Side-chain recognition between an antibody Fv and a tetratricopeptide repeat protein

A target tyrosine, lying against a cluster of aromatic antibody side chains, was the landmark of this largely helical site. The target was a tetratricopeptide repeat protein from Lachnospiraceae, or possibly one domain of it.

Target sequence: MFYYDQPADMVLYQGLALRELGDEKGACACFNSLLDYGERHLEDRPQVDYFAVSLPDFLVFEEDRTLADQVHCHYLMGLACFGYGRKEEASRAFRRALELDHSHLNCRIYLEMAEETAG

Starting Fv: VH: EVQLVESGGGLVQPGRSLRLSCTASGFTISDDWMSWVRQAPGKGLEWVAEIRDEANNYHTEYAESVKGRFTISRDDSKSIVYLQMNSLRTEDTALYYCTRRIFTFDKDDDDYRNYMDVWGKGTTVTVSS VL: DIQMTQSPSSVSASVGDRVTITCRASQSTYGPLNWYQQKPGKAPKLLIYAAKKLQSGVPSRFSGSGSGTDFTLTISSLQPEDFASYFCQQVFSRRLTFGGGTKVEME

Residues are numbered sequentially along each chain, not by an antibody convention. All structures and binding outcomes were computed predictions, and none was measured.

In the starting model, the landmark Tyr84 met heavy-chain Phe103, Phe105 and Tyr112, while the light chain reached target residues including Glu39, Met77 and Arg92. Each design was built from, and compared with, the best one so far, called the incumbent.

1. Light-chain Tyr30→Asp yielded a binder predicted to grip the target far less firmly than the incumbent. In CDR-L1, the tyrosine had hydrogen-bonded to target His74 and lain against Met77, Glu89, Arg92 and Ala93. The variant could not be placed reliably, but a short carboxylate probably left that surface uncovered and brought like charge near Glu89.

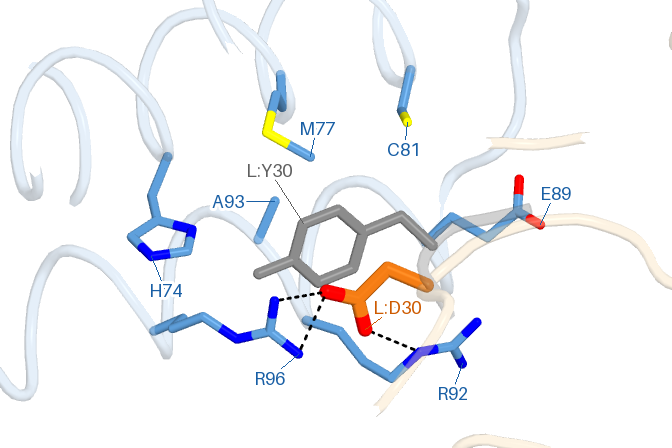
Light-chain Tyr30→Asp, with the old side chain gray, the new one orange, and target residues including His74, Met77 and Glu89 blue. Here and below, any dashes link polar atoms that lie close in one sampled model; the description keeps to bonds found in a majority of the models.

2. After light-chain Tyr30→Asn, the binder was expected to hold on far more loosely than the incumbent. No dependable pose emerged. Because asparagine is neutral, the result suggested that losing the ring against target Met77 and Arg92 was costly even without an added charge.

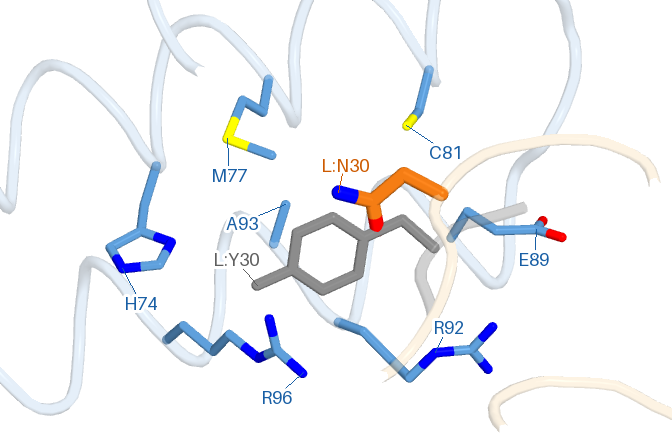
Light-chain Tyr30→Asn beside target His74, Met77 and Arg92.

3. In predicted binding, heavy-chain Asp110→Pro made the design far inferior to the incumbent. This CDR-H3 aspartate had only grazed target Gly85, and the variant's placement was uncertain, so contacts did not explain the loss. Proline restricts the backbone and may have distorted the loop.

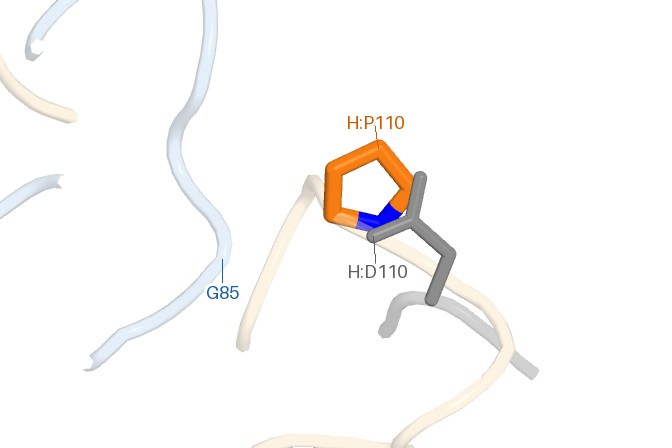
Heavy-chain Asp110→Pro, overlaid on the earlier pose, near target Gly85.

4. Light-chain Tyr30→Lys gave a modelled grip far weaker than the incumbent's. Lysine might in principle pair with target Glu88 or Glu89, but no trustworthy pose supported this. A flexible, charged chain was apparently a poor substitute for a broad ring over target Met77 and Ala93.

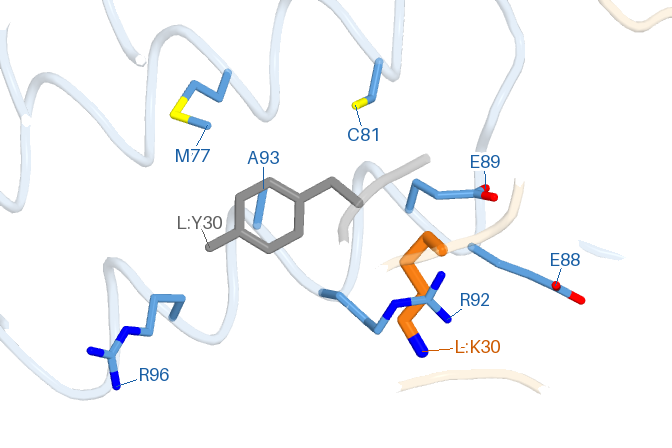
Light-chain Tyr30→Lys, overlaid on the earlier pose, with target Met77, Glu88, Glu89 and Arg92.

5. After heavy-chain Arg52→Tyr, the computed hold was far looser than the incumbent's. The CDR-H2 arginine had formed a salt bridge with target Asp36. The new contacts were unresolved, but a neutral phenol cannot supply that charge pairing, which likely contributed to the loss.

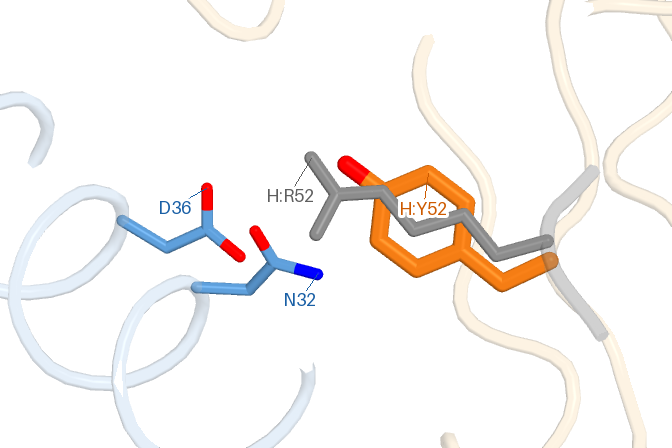
Heavy-chain Arg52→Tyr, overlaid on the earlier pose, with target Asn32 and Asp36.

6. Heavy-chain Arg52→Lys left the design inferior to the incumbent in expected binding. The penalty was smaller than with tyrosine, though the pose was again doubtful. Positive charge near target Asp36 seemed to help, with arginine's reach and forked hydrogen-bonding group perhaps supplying the rest.

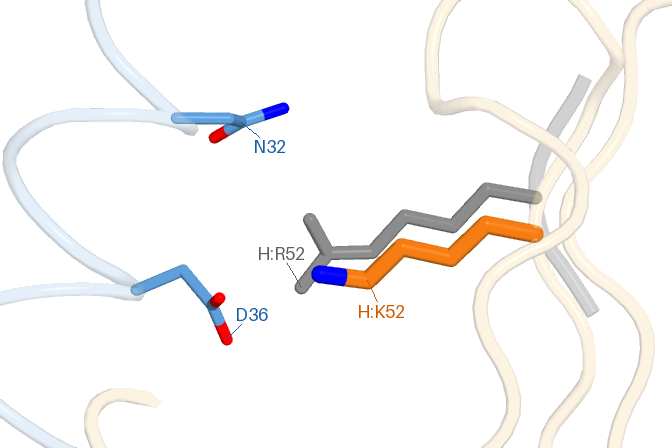
Heavy-chain Arg52→Lys beside target Asn32 and Asp36.

7. Light-chain Gly31→Asn yielded a binder predicted to grip about as firmly as the incumbent. This CDR-L1 position exchanged a glancing contact with target Glu89 for equally faint ones with Leu35 and Arg86, while light-chain Asp1 came near the like-charged target Glu43. The amide appeared to add little and was not kept.

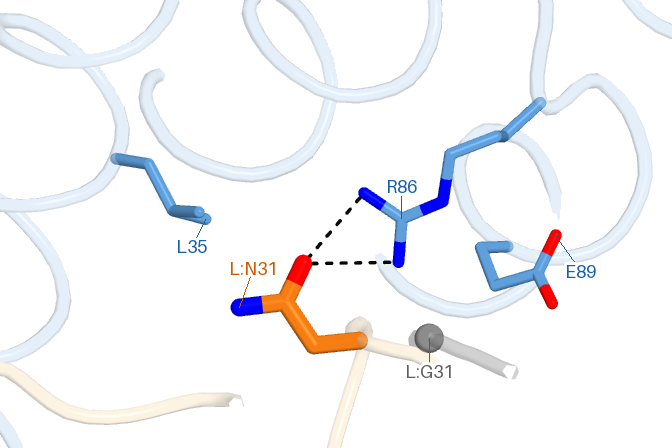
Light-chain Gly31→Asn with target Leu35, Arg86 and Glu89.

8. After light-chain Pro32→Asn, the binder was modelled as holding far more loosely than the incumbent. Proline had merely brushed target Glu89, and the variant had no reliable placement, so direct contacts offered no explanation. The rigid ring may have shaped CDR-L1 and positioned light-chain Tyr30.

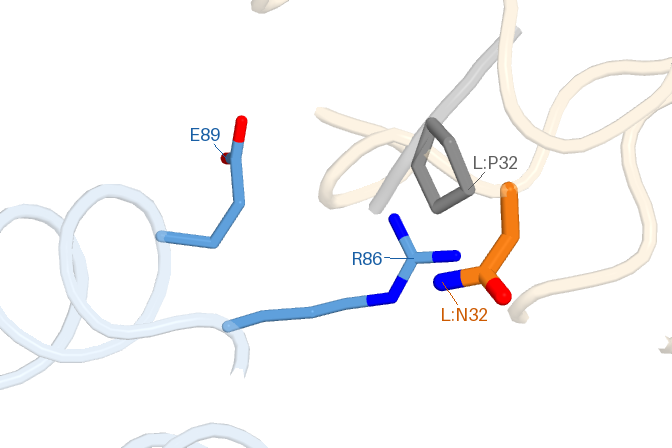
Light-chain Pro32→Asn near target Arg86 and Glu89.

9. For predicted binding, light-chain Tyr30→Phe was inferior to the incumbent. The change preserved the ring but removed the hydroxyl that had bonded to target His74, and it cost less than aspartate, asparagine or lysine had. Although the pose was uncertain, the series implied that both ring and hydroxyl mattered. The starting Fv remained the incumbent.

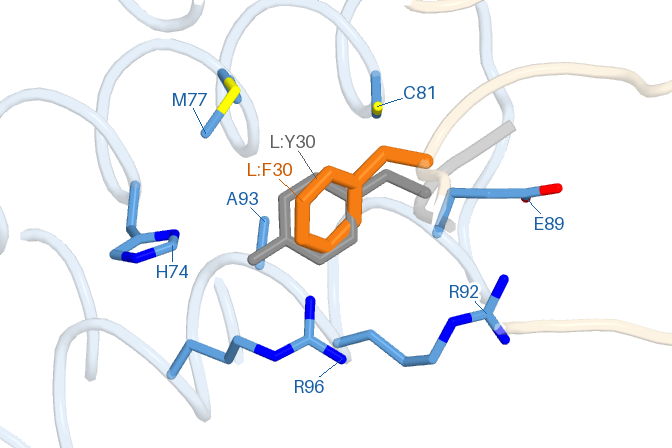
Light-chain Tyr30→Phe with target His74, Met77, Arg92 and Ala93.

10. Heavy-chain Ala55→Leu produced a binder expected to grip more firmly than the incumbent. In CDR-H2, alanine had scarcely reached target Lys25 and Ala29, whereas leucine rested against both, plausibly covering the lysine's hydrocarbon stem and the alanine's methyl group. Light-chain Asp1 also drew near target Glu43. The change was carried forward.

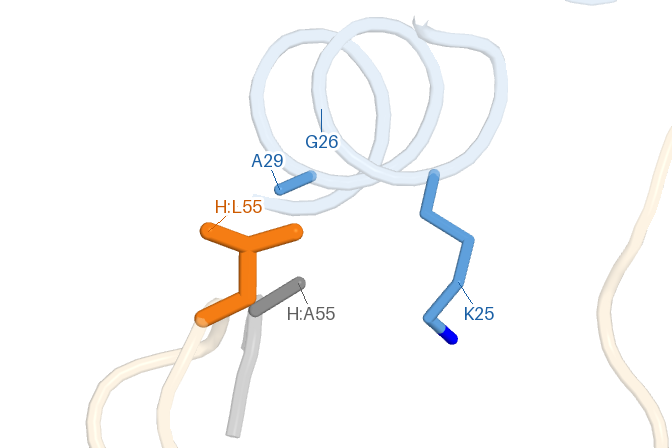
Heavy-chain Ala55→Leu beside target Lys25, Gly26 and Ala29.

11. After heavy-chain Phe105→Ile, the binder was predicted to hold on more tightly than the incumbent. The CDR-H3 phenylalanine had lain against target Arg19 and Tyr84. Isoleucine kept Tyr84 and reached Cys28 and Phe31, a nonpolar patch that may have suited a compact, branched side chain.

Elsewhere, heavy-chain Phe103 gained contact with target Cys28, light-chain Ser28 hydrogen-bonded to target Arg92, and light-chain Arg94 formed a salt bridge with target Glu39. Heavy-chain Leu55 lost its packing against target Ala29. Part of the benefit may therefore have come from a wider resettling of the interface. This design became the incumbent.

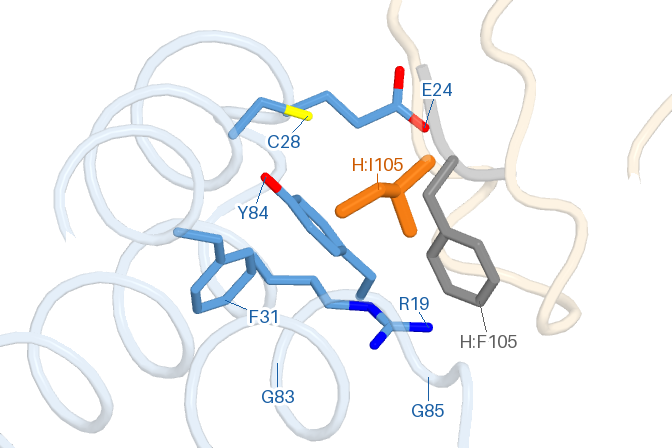
Heavy-chain Phe105→Ile among target Arg19, Cys28, Phe31 and Tyr84.

12. In computed binding, heavy-chain Phe103→Asn made the design far superior to the incumbent. The CDR-H3 ring had pressed against target Cys28, Asn32 and Tyr84, and the smaller amide instead hydrogen-bonded to Asn32. New packing appeared between heavy-chain Ile105, Lys107 and Tyr112 and target Arg19, Glu24 and Cys28, respectively. Asparagine probably gave Asn32 a better polar partner while leaving room for the rest of the loop to settle. The change was retained.

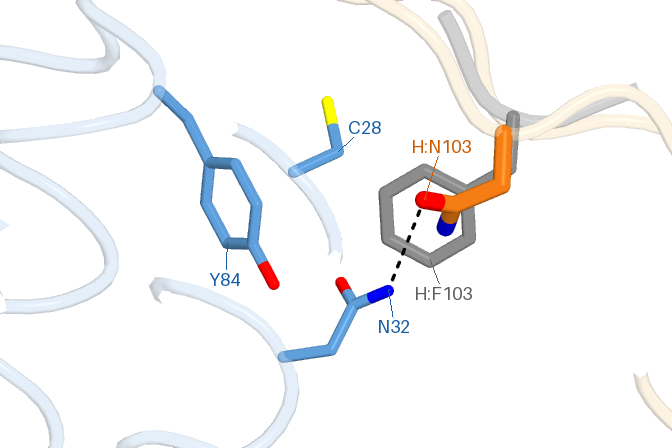
Heavy-chain Phe103→Asn with target Cys28, Asn32 and Tyr84.

13. Heavy-chain Asp31→Trp yielded a weaker predicted grip than the incumbent's. Either residue at this CDR-H1 position lay against target Lys25 and made a backbone hydrogen bond to it, so local contacts did not account for the difference. Removing negative charge near the lysine was one possible cause. CDR-H3 contacts also shifted: heavy-chain Asp106 and Lys107 gained backbone hydrogen bonds to target Arg19, but heavy-chain Ile105 lost contact with target Glu24, which the like-charged Asp106 now approached. Aspartate stayed.

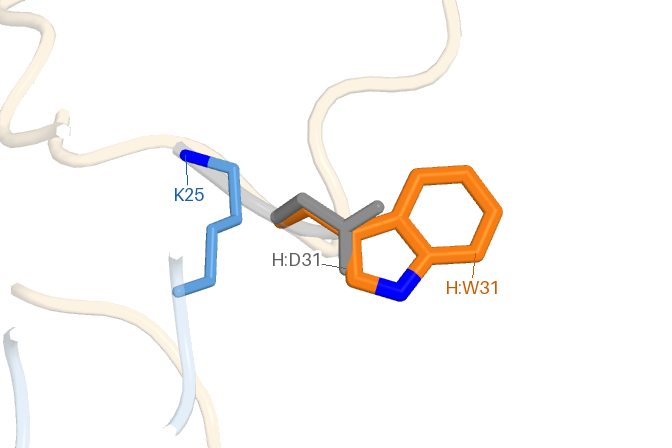
Heavy-chain Asp31→Trp beside target Lys25.

14. After heavy-chain Tyr112→Met, the binder was expected to hold far more loosely than the incumbent. Methionine preserved this CDR-H3 position's contacts with target Tyr84 and Arg86 but not Cys28. Light-chain Tyr30 also lost its hydrogen bond and packing with target His74. A new backbone hydrogen bond between light-chain Arg94 and target Glu39 did not compensate, nor did the parting of light-chain Asp1 from target Glu43. The tyrosine, which was kept, may have braced both chains on the site.

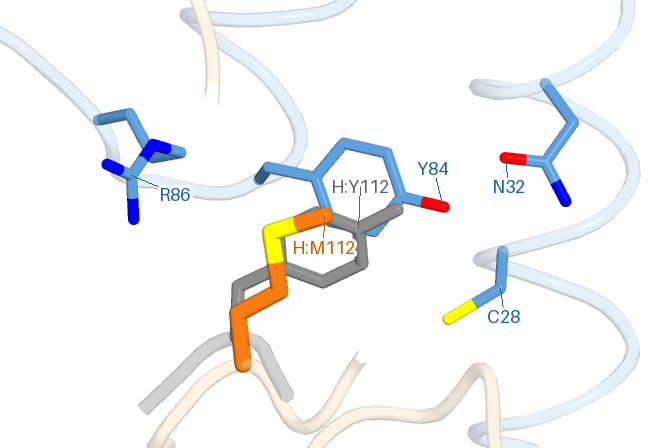
Heavy-chain Tyr112→Met with target Cys28, Asn32, Tyr84 and Arg86.

15. Heavy-chain Leu55→Ala left the design roughly on par with the incumbent in predicted binding. By now leucine packed only against target Lys25, and the restored alanine just skimmed target Ala29. Leucine's earlier advantage thus seemed to depend on context, perhaps fading as CDR-H3 changed. The incumbent kept it.

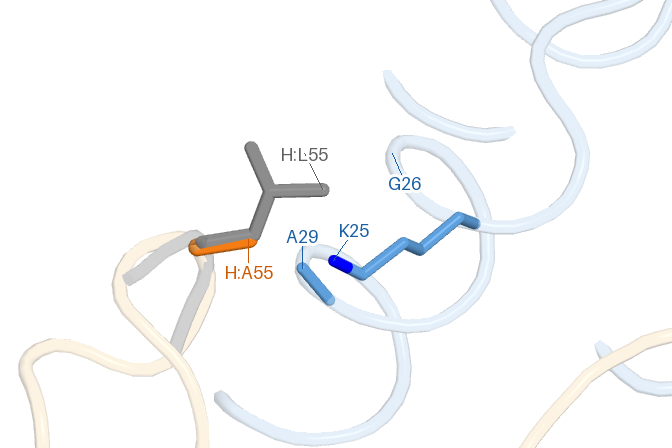
Heavy-chain Leu55→Ala near target Lys25, Gly26 and Ala29.

The best of the series was design 12, carrying heavy-chain Ala55→Leu + Phe103→Asn + Phe105→Ile. Its interface was modelled with confidence, and it was predicted to bind far better than the starting Fv.

Final Fv: VH: EVQLVESGGGLVQPGRSLRLSCTASGFTISDDWMSWVRQAPGKGLEWVAEIRDELNNYHTEYAESVKGRFTISRDDSKSIVYLQMNSLRTEDTALYYCTRRINTIDKDDDDYRNYMDVWGKGTTVTVSS VL: DIQMTQSPSSVSASVGDRVTITCRASQSTYGPLNWYQQKPGKAPKLLIYAAKKLQSGVPSRFSGSGSGTDFTLTISSLQPEDFASYFCQQVFSRRLTFGGGTKVEME

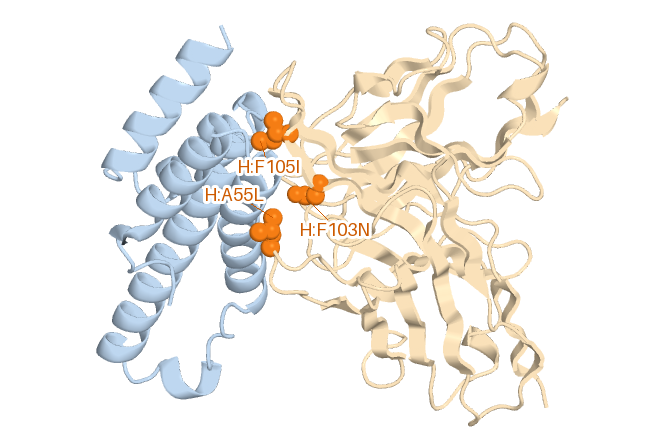
The whole final complex, with the target pale blue, the binder pale orange, and side chains that differ from the start as orange spheres.

The predictions favored a tyrosine anchor on each chain: light-chain Tyr30, with its ring against target Met77, Arg92 and Ala93 and its hydroxyl at His74, and heavy-chain Tyr112, spanning target Cys28, Tyr84 and Arg86. They also favored heavy-chain Arg52 opposite target Asp36, a small amide at heavy-chain 103 for target Asn32, and a branched aliphatic residue at heavy-chain 105 near target Cys28. Beside target Lys25, aspartate was preferred to tryptophan at heavy-chain 31, while leucine at heavy-chain 55 was ultimately optional. Light-chain Phe92 and Arg94 added packing and salt bridges but were never varied.

The predictions disfavored replacing either anchor tyrosine or heavy-chain Arg52, even with the close relatives tried, as well as removing light-chain Pro32 or introducing proline at heavy-chain 110. Aromatic bulk suited only particular places, since at heavy-chain 103 and 105 smaller side chains matched to the local chemistry fared better.